Client: My target, a DNA binding protein, presents oily strand residues beside a helix carrying both kinds of charge. How does a minibinder cover the first while accommodating the second?

Target sequence: MTNKKQQNKILLNIYAVLDRPANSFGTPIFLPNEAEAVRTFSRAVNAPNTILGLYPDDFVLCHLGTYDLLLGRFENLSLPKQILAARAVLNSVPVAPAPESEQGGETGEGVESND

Starting binder: DRMLIGYLVRARDPADLERKARAALEEAKIFVDPDEYVARPPPRARLLSPADAPSGESLYLVLITFVRR

This is the structural model for those sequences.
């Protein structure tokens, strides 16, 4: 048995933001892993003109389950798993520049960069 | 080497789907480093649920592929 990670599986993880006062979730986004979900959420929380940053105790990033791209099947967790609240990623650094210069790209993909 | 991002999109017709998928592509670019990744257009859409008449809107998963430069 080859130990390549799921050689025949293409899975996306399903994430959504819980709005606690509304007791509802926003539109889900499908991402490869939790690290990307946290990064996406953090950028949204810290971007200007976003309610996530204005009411950081109201929003919680959650993992809902997976979607198998090969089989077309959802597999939901029995309950949404709360990952972290917007308060936890709200950056109080005074000079938050444009969102383009995030220090991303640490992990998530086994890529070769030998060019 | 690739990175996939998926968005839920509701669309009334193919032109509406194309516009919304293009908007999703632009949003997805925020999440990748443009020096390391380039979008591989066009976005692909997979129908998840046909909409009830008379709304005419169907639900799609729009998949956006980025490839490493």
């Amino acid at each position: 048995m080859t130990n390549k990670k799921q050689q025949n599986k293409i899975l996306l993880n399903i994430y959504a933001v819980l709005d606690r006062p509304a007791n509802s979730f926003g539109t889900p986004i499908f991402l490869p892993n939790e690290a990307e979900a946290v990064r996406t959420f953090s950028r949204a929380v810290n971007a200007p003109n976003t309610i996530l940053g204005l009411y950081p105790d109201d929003f919680v990033l959650c993992h809902l389950g997976t979607y198998d791209l090969l089989l077309g099947r959802f597999e939901n967790l029995s309950l949404p798993k709360q990952i972290l609240a917007a308060r936890a990623v709200l950056n109080s650094v005074p000079v938050a520049p444009a969102p383009e210069s995030e220090q991303g790209g640490e992990t998530g993909e086994g890529v070769e960069s030998n060019d | 080497d690739r990175m996939l991002i998926g968005y839920l999109v509701r669309a009334r017709d193919p032109a509406d789907l194309e516009r919304k998928a293009r908007a999703a592509l632009e949003e997805a670019k925020i999440f990748v480093d443009p020096d390391e990744y380039v979008a591989r257009p066009p976005p692909r859409a997979r129908l998840l649920s046909p909409a009830d008449a008379p709304s005419g809107e169907s639900l799609y998963l729009v998949l956006i592929t980025f490839v490493r430069r």

Consultant: The starting design lays its first strand along target Ile29, Phe30 and Leu31, sets a helix against Thr40 and Arg43, and reaches Tyr67 and Leu69 with other strands. Every structure and binding effect here, however plausible, is computed rather than measured.

Client: Take binder glycine 6 to methionine with isoleucine 30 to glutamine. Which binds more tightly, mutant or starting design?

Consultant: The starting design, by prediction. Its Gly6 makes a backbone hydrogen bond with target Phe30, and Ile30's backbone bonds to target Arg43. The mutant has no reliable pose. A side chain at 6 may crowd the strand pairing, but either edit could be responsible.

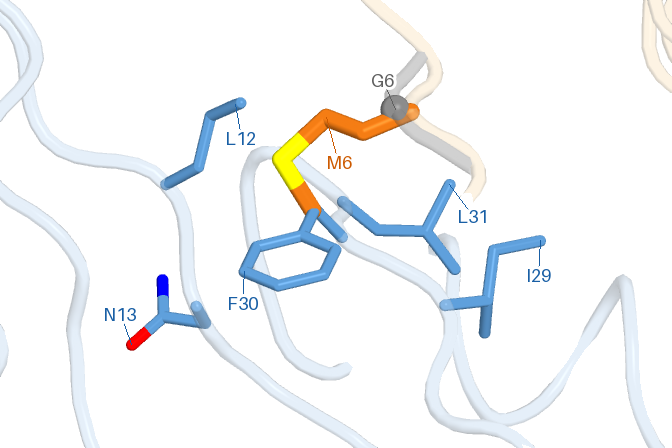
Glycine 6 to methionine overlaid on the earlier pose near target Ile29, Phe30 and Leu31, with the old side chain gray, the new orange and target residues blue. In every panel, a dashed line is a polar contact in that particular model; some don't hold up in repeat predictions, and the text doesn't count them.

Client: Does the binder attach better after phenylalanine 31 to valine?

Consultant: Yes, it is predicted to, and this becomes the incumbent. On the binder's helix, Phe31 rests against target Thr40, while Val31 touches both Thr40 and Ala44. The smaller side chain probably lets the helices nest more comfortably.

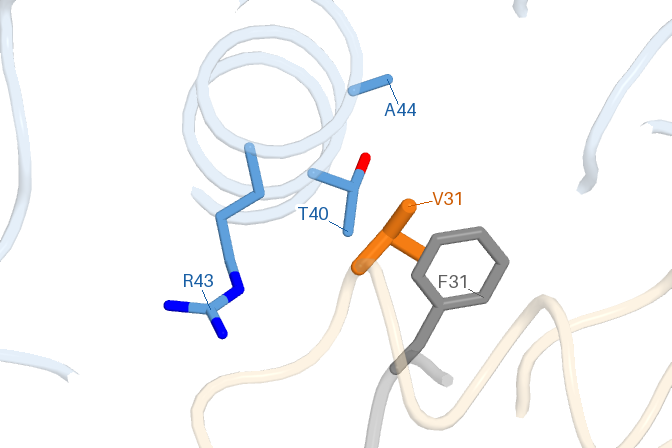
Phenylalanine 31 to valine beside target Thr40, Arg43 and Ala44.

Client: Glycine 6 to isoleucine with leucine 63 to isoleucine: good idea or bad?

Consultant: Bad; predicted binding drops sharply. Gly6's bond to target Phe30 and Leu63's starting contact with target Leu69 give way to an uncertain pose. Crowding at 6 is again plausible, though reshaping 63 may also matter.

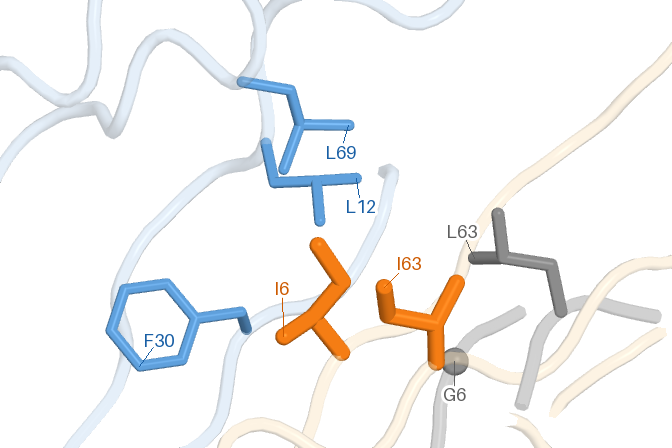
Glycine 6 and leucine 63, each to isoleucine, with target Leu12, Phe30 and Leu69.

Client: Imagine isoleucine 5 to leucine with aspartate 35 to histidine. How would affinity compare?

Consultant: Higher in the prediction, so both edits stay. Strand residue Leu5 covers target Ile29 and Leu31, as Ile5 does. In a loop, Asp35 has no lasting partner and His35 only grazes target Ala98. The pose moves, and these contacts don't reveal which edit helps.

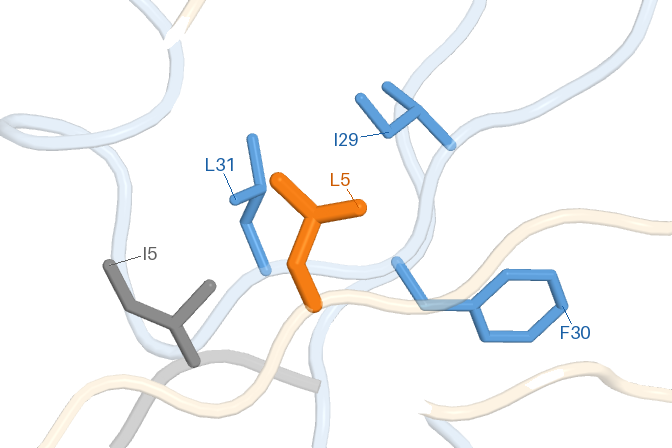
Isoleucine 5 to leucine beside target Ile29, Phe30 and Leu31.

Client: Claim: leucine 5 to methionine with tyrosine 7 to arginine leaves binding about equal. True or false?

Consultant: False; the mutant is predicted to bind better and takes over as incumbent. Met5 keeps target Ile29 and Leu31 covered. Tyr7 lies against Ile29, whereas Arg7 just brushes it and Phe30. As the binder resettles, Leu63 picks up contact with target Leu69, and Ile30 loses its bond to target Arg43. Flexible methionine may ease the fit, but the edits share the credit.

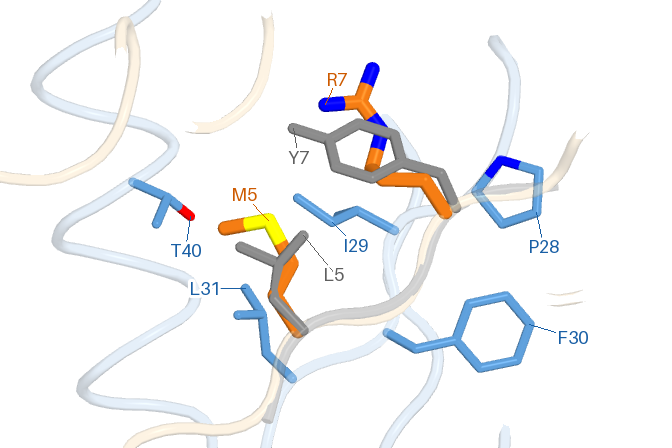
Leucine 5 to methionine and tyrosine 7 to arginine, near target Ile29, Phe30 and Leu31.

Client: Which holds tighter, the incumbent or a mutant with glutamate 36 to tryptophan and leucine 61 to serine?

Consultant: The incumbent, by a wide predicted margin. The binder's loop residue Glu36 forms a salt bridge with target Arg39, and its strand residue Leu61 sits against target Phe30 and Tyr67. The mutant gives up both the charge and the oily side chain, and finds no dependable pose. Either loss could suffice.

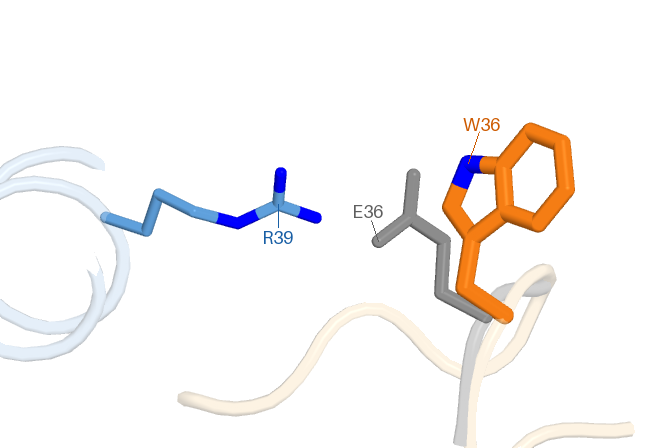
Glutamate 36 to tryptophan overlaid on the earlier pose beside target Arg39.

Client: Is attachment better after leucine 63 to methionine?

Consultant: No, it is predicted to be much poorer. Leu63 meets target Leu69 from the binder's fourth strand; with methionine, the docking is unresolved. Both are hydrophobic, so leucine's particular shape seems to matter.

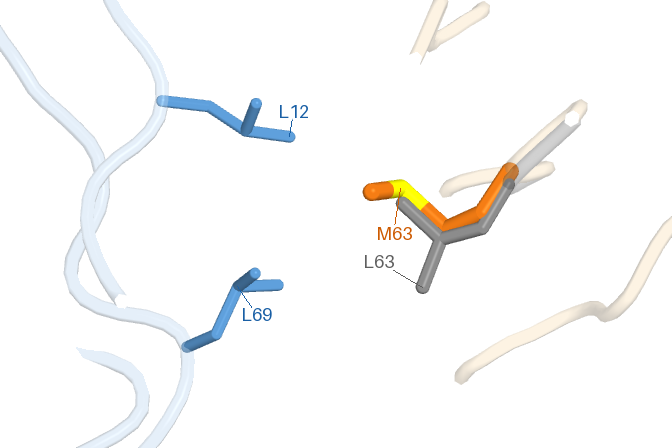
Leucine 63 to methionine overlaid on the earlier pose near target Leu12 and Leu69.

Client: Methionine 3 to tryptophan: good or bad for binding?

Consultant: Bad, with a large computed drop. Met3, on the first strand, lies against target Pro32 and Glu36. Trp3 yields no trustworthy pose, perhaps because its rigid rings cannot fit where a slender chain does.

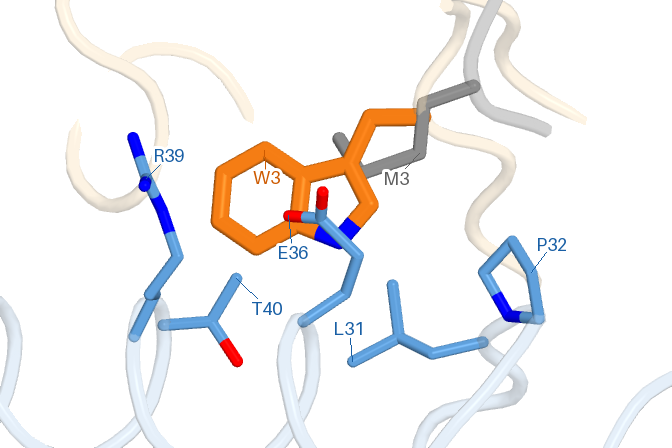
Methionine 3 to tryptophan overlaid on the earlier pose near target Pro32 and Glu36.

Client: Suppose the only edit is valine 32 to glutamate. What happens to affinity?

Consultant: It is predicted to be far lower. Loop residue Val32 only skims target Thr40 and Arg43. Glu32 might seem a partner for that arginine, but lands near the target's Glu36. Repulsion is the likely cost; the binder shifts, and Val31 loses target Ala44.

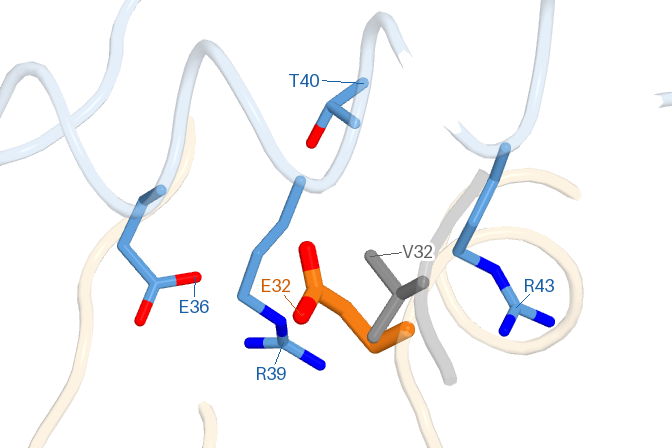
Valine 32 to glutamate among target Glu36, Arg39, Thr40 and Arg43.

Client: True or false: leucine 4 to isoleucine with valine 31 to phenylalanine binds about like the incumbent?

Consultant: False; modelled binding is weaker. Position 4, on the first strand, still touches target Leu12, and position 31 still touches Thr40 and Ala44. But the pose changes, and binder Asp33 leaves target Arg43. The ring may displace the helix, though Ile4 could contribute.

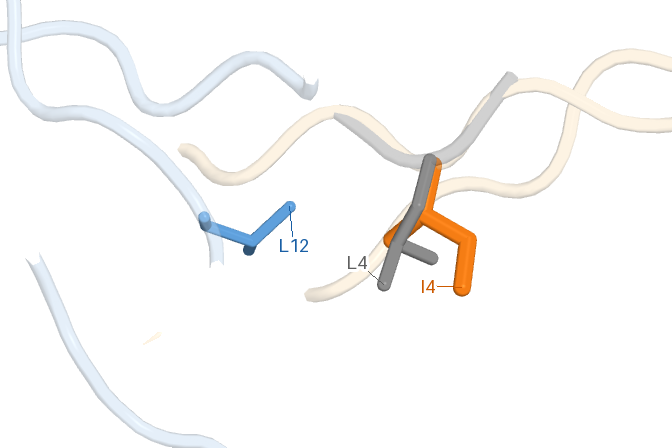
Leucine 4 to isoleucine beside target Leu12, with the old binder overlaid on the new pose.

Client: Compare the incumbent with leucine 4 to glutamine plus leucine 8 to tryptophan. Which binds more tightly?

Consultant: The incumbent is predicted to, by far. Leu4 contacts target Leu12, and Leu8, along the same strand, contacts Pro28 and Phe30. The mutant has no convincing placement. Polarity at 4 or bulk at 8 could spoil this oily fit.

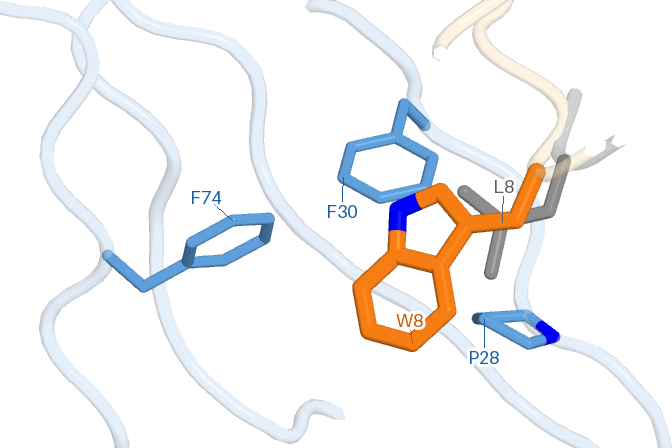
Leucine 8 to tryptophan overlaid on the earlier pose near target Pro28, Phe30 and Phe74.

Client: Does methionine 5 to lysine with leucine 8 to phenylalanine improve attachment?

Consultant: No, predicted attachment is much worse. Met5 covers target Ile29 and Leu31, and Leu8 covers Pro28 and Phe30, but the mutant's pose is uncertain. Lysine brings charge to a hydrophobic patch, and phenylalanine may be too large; their effects can't be separated.

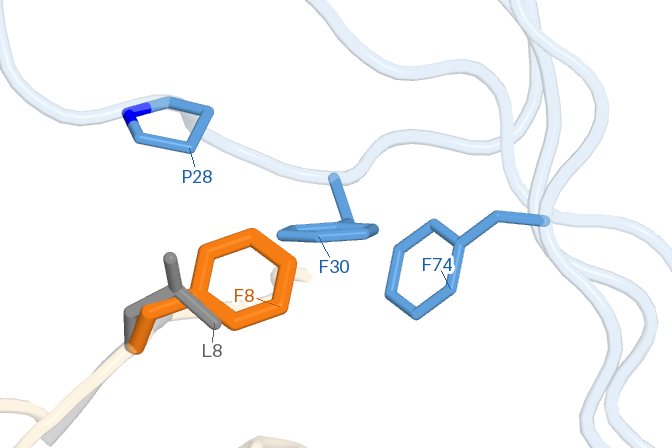
Leucine 8 to phenylalanine overlaid on the earlier pose near target Pro28, Phe30 and Phe74.

Client: Methionine 5 to isoleucine with valine 31 to phenylalanine: good idea or bad?

Consultant: Bad; expected binding falls steeply. Ile5 retains target Ile29 and Leu31, while Phe31 keeps Thr40 but trades Ala44 for Ile29. In the altered pose, binder Asp33 leaves target Arg43, and binder Tyr37 loses its hydrogen bond to target Glu36. Together, the edits appear to pull the binder's polar contacts off the target helix.

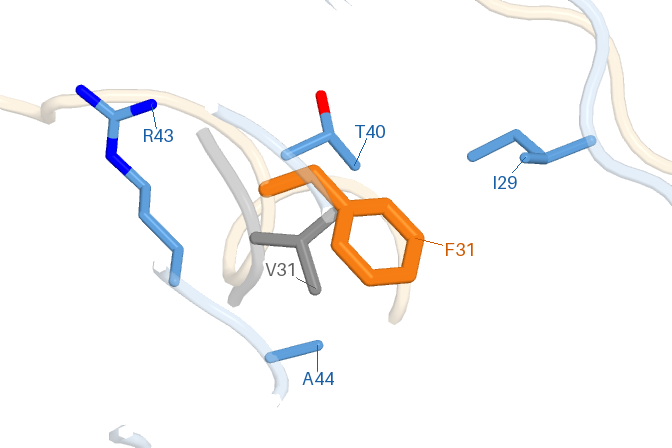
Valine 31 to phenylalanine near target Ile29, Thr40, Arg43 and Ala44.

Client: Picture arginine 46 to proline alone. How does affinity compare?

Consultant: Far lower, as modelled. From the third strand, Arg46 lies against target Leu69 and hydrogen bonds to its backbone. Proline cannot donate that bond and may distort the strand, which could explain why no clear pose emerges.

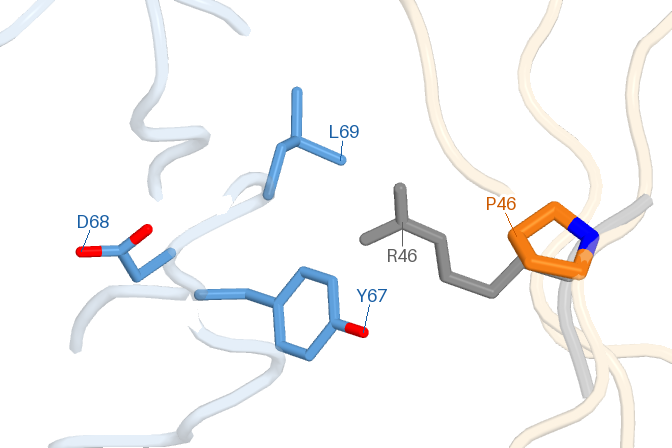
Arginine 46 to proline overlaid on the earlier pose near target Tyr67, Asp68 and Leu69.

Client: Claim: leucine 4 to valine with valine 31 to phenylalanine makes little difference. True?

Consultant: False; the mutant is predicted to bind less well. Val4 still reaches target Leu12, but Phe31 keeps only Ala44, losing Thr40. The binder moves, and Leu8 gains target Thr27. This again fits a preference for valine at 31, though the edit at 4 clouds the comparison.

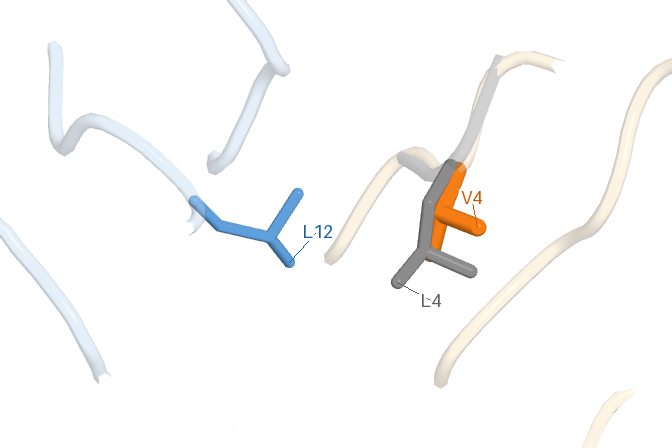
Leucine 4 to valine beside target Leu12, with the old binder overlaid on the new pose.

Client: And leucine 61 to tyrosine against the incumbent: which is tighter?

Consultant: The incumbent, with a large predicted lead. Leu61 nestles against target Phe30 and Tyr67, whereas Tyr61 leaves the binder without a credible pose. The space probably suits a compact hydrophobic group better than a ring bearing a hydroxyl.

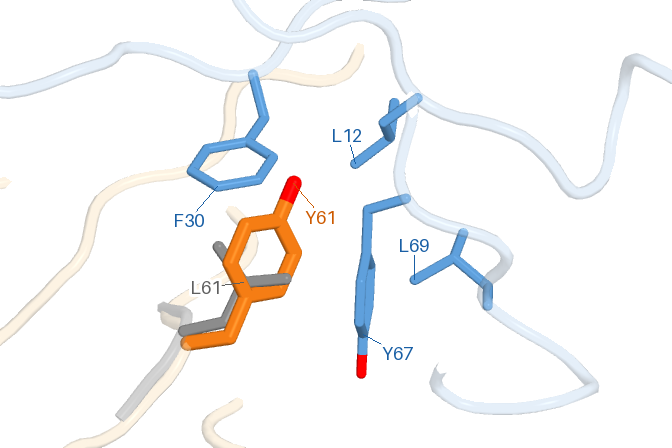
Leucine 61 to tyrosine overlaid on the earlier pose near target Phe30, Tyr67 and Leu69.

Client: Which design comes out best overall?

Consultant: The incumbent, carrying Met5, Arg7, Val31 and His35. It has a confidently modelled interface and is predicted to bind far better than the start.

Final binder: DRMLMGRLVRARDPADLERKARAALEEAKIVVDPHEYVARPPPRARLLSPADAPSGESLYLVLITFVRR

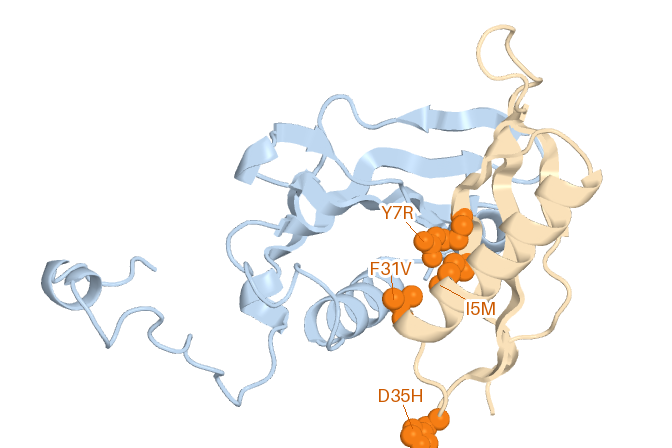
The final complex, target pale blue and binder pale orange, with side chains that differ from the start as orange spheres.

Client: So what does this target want from a binder?

Consultant: The predictions favor a first strand paired with target Phe30 through Gly6, flanked by nonaromatic hydrophobic residues: Met3 on target Pro32, Leu4 on Leu12, Met5 on Ile29 and Leu31, and Leu8 on Pro28 and Phe30. Binder leucines 48, 61 and 63 cover the patch of target Phe30, Tyr67, Leu69 and Phe74, with binder Arg46 bonding to Leu69's backbone.

Against the target helix, they favor small Val31, with binder Asp33, Glu36 and Tyr37 meeting target Arg43, Arg39 and Glu36 respectively.

They disfavor large rings at binder positions 3, 31 and 61, negative charge at 32, proline at 46 and methionine at 63. Side chains at 6, rings at 8, and polar residues at 4, 5 or 61 also look risky, though that evidence comes only from paired edits.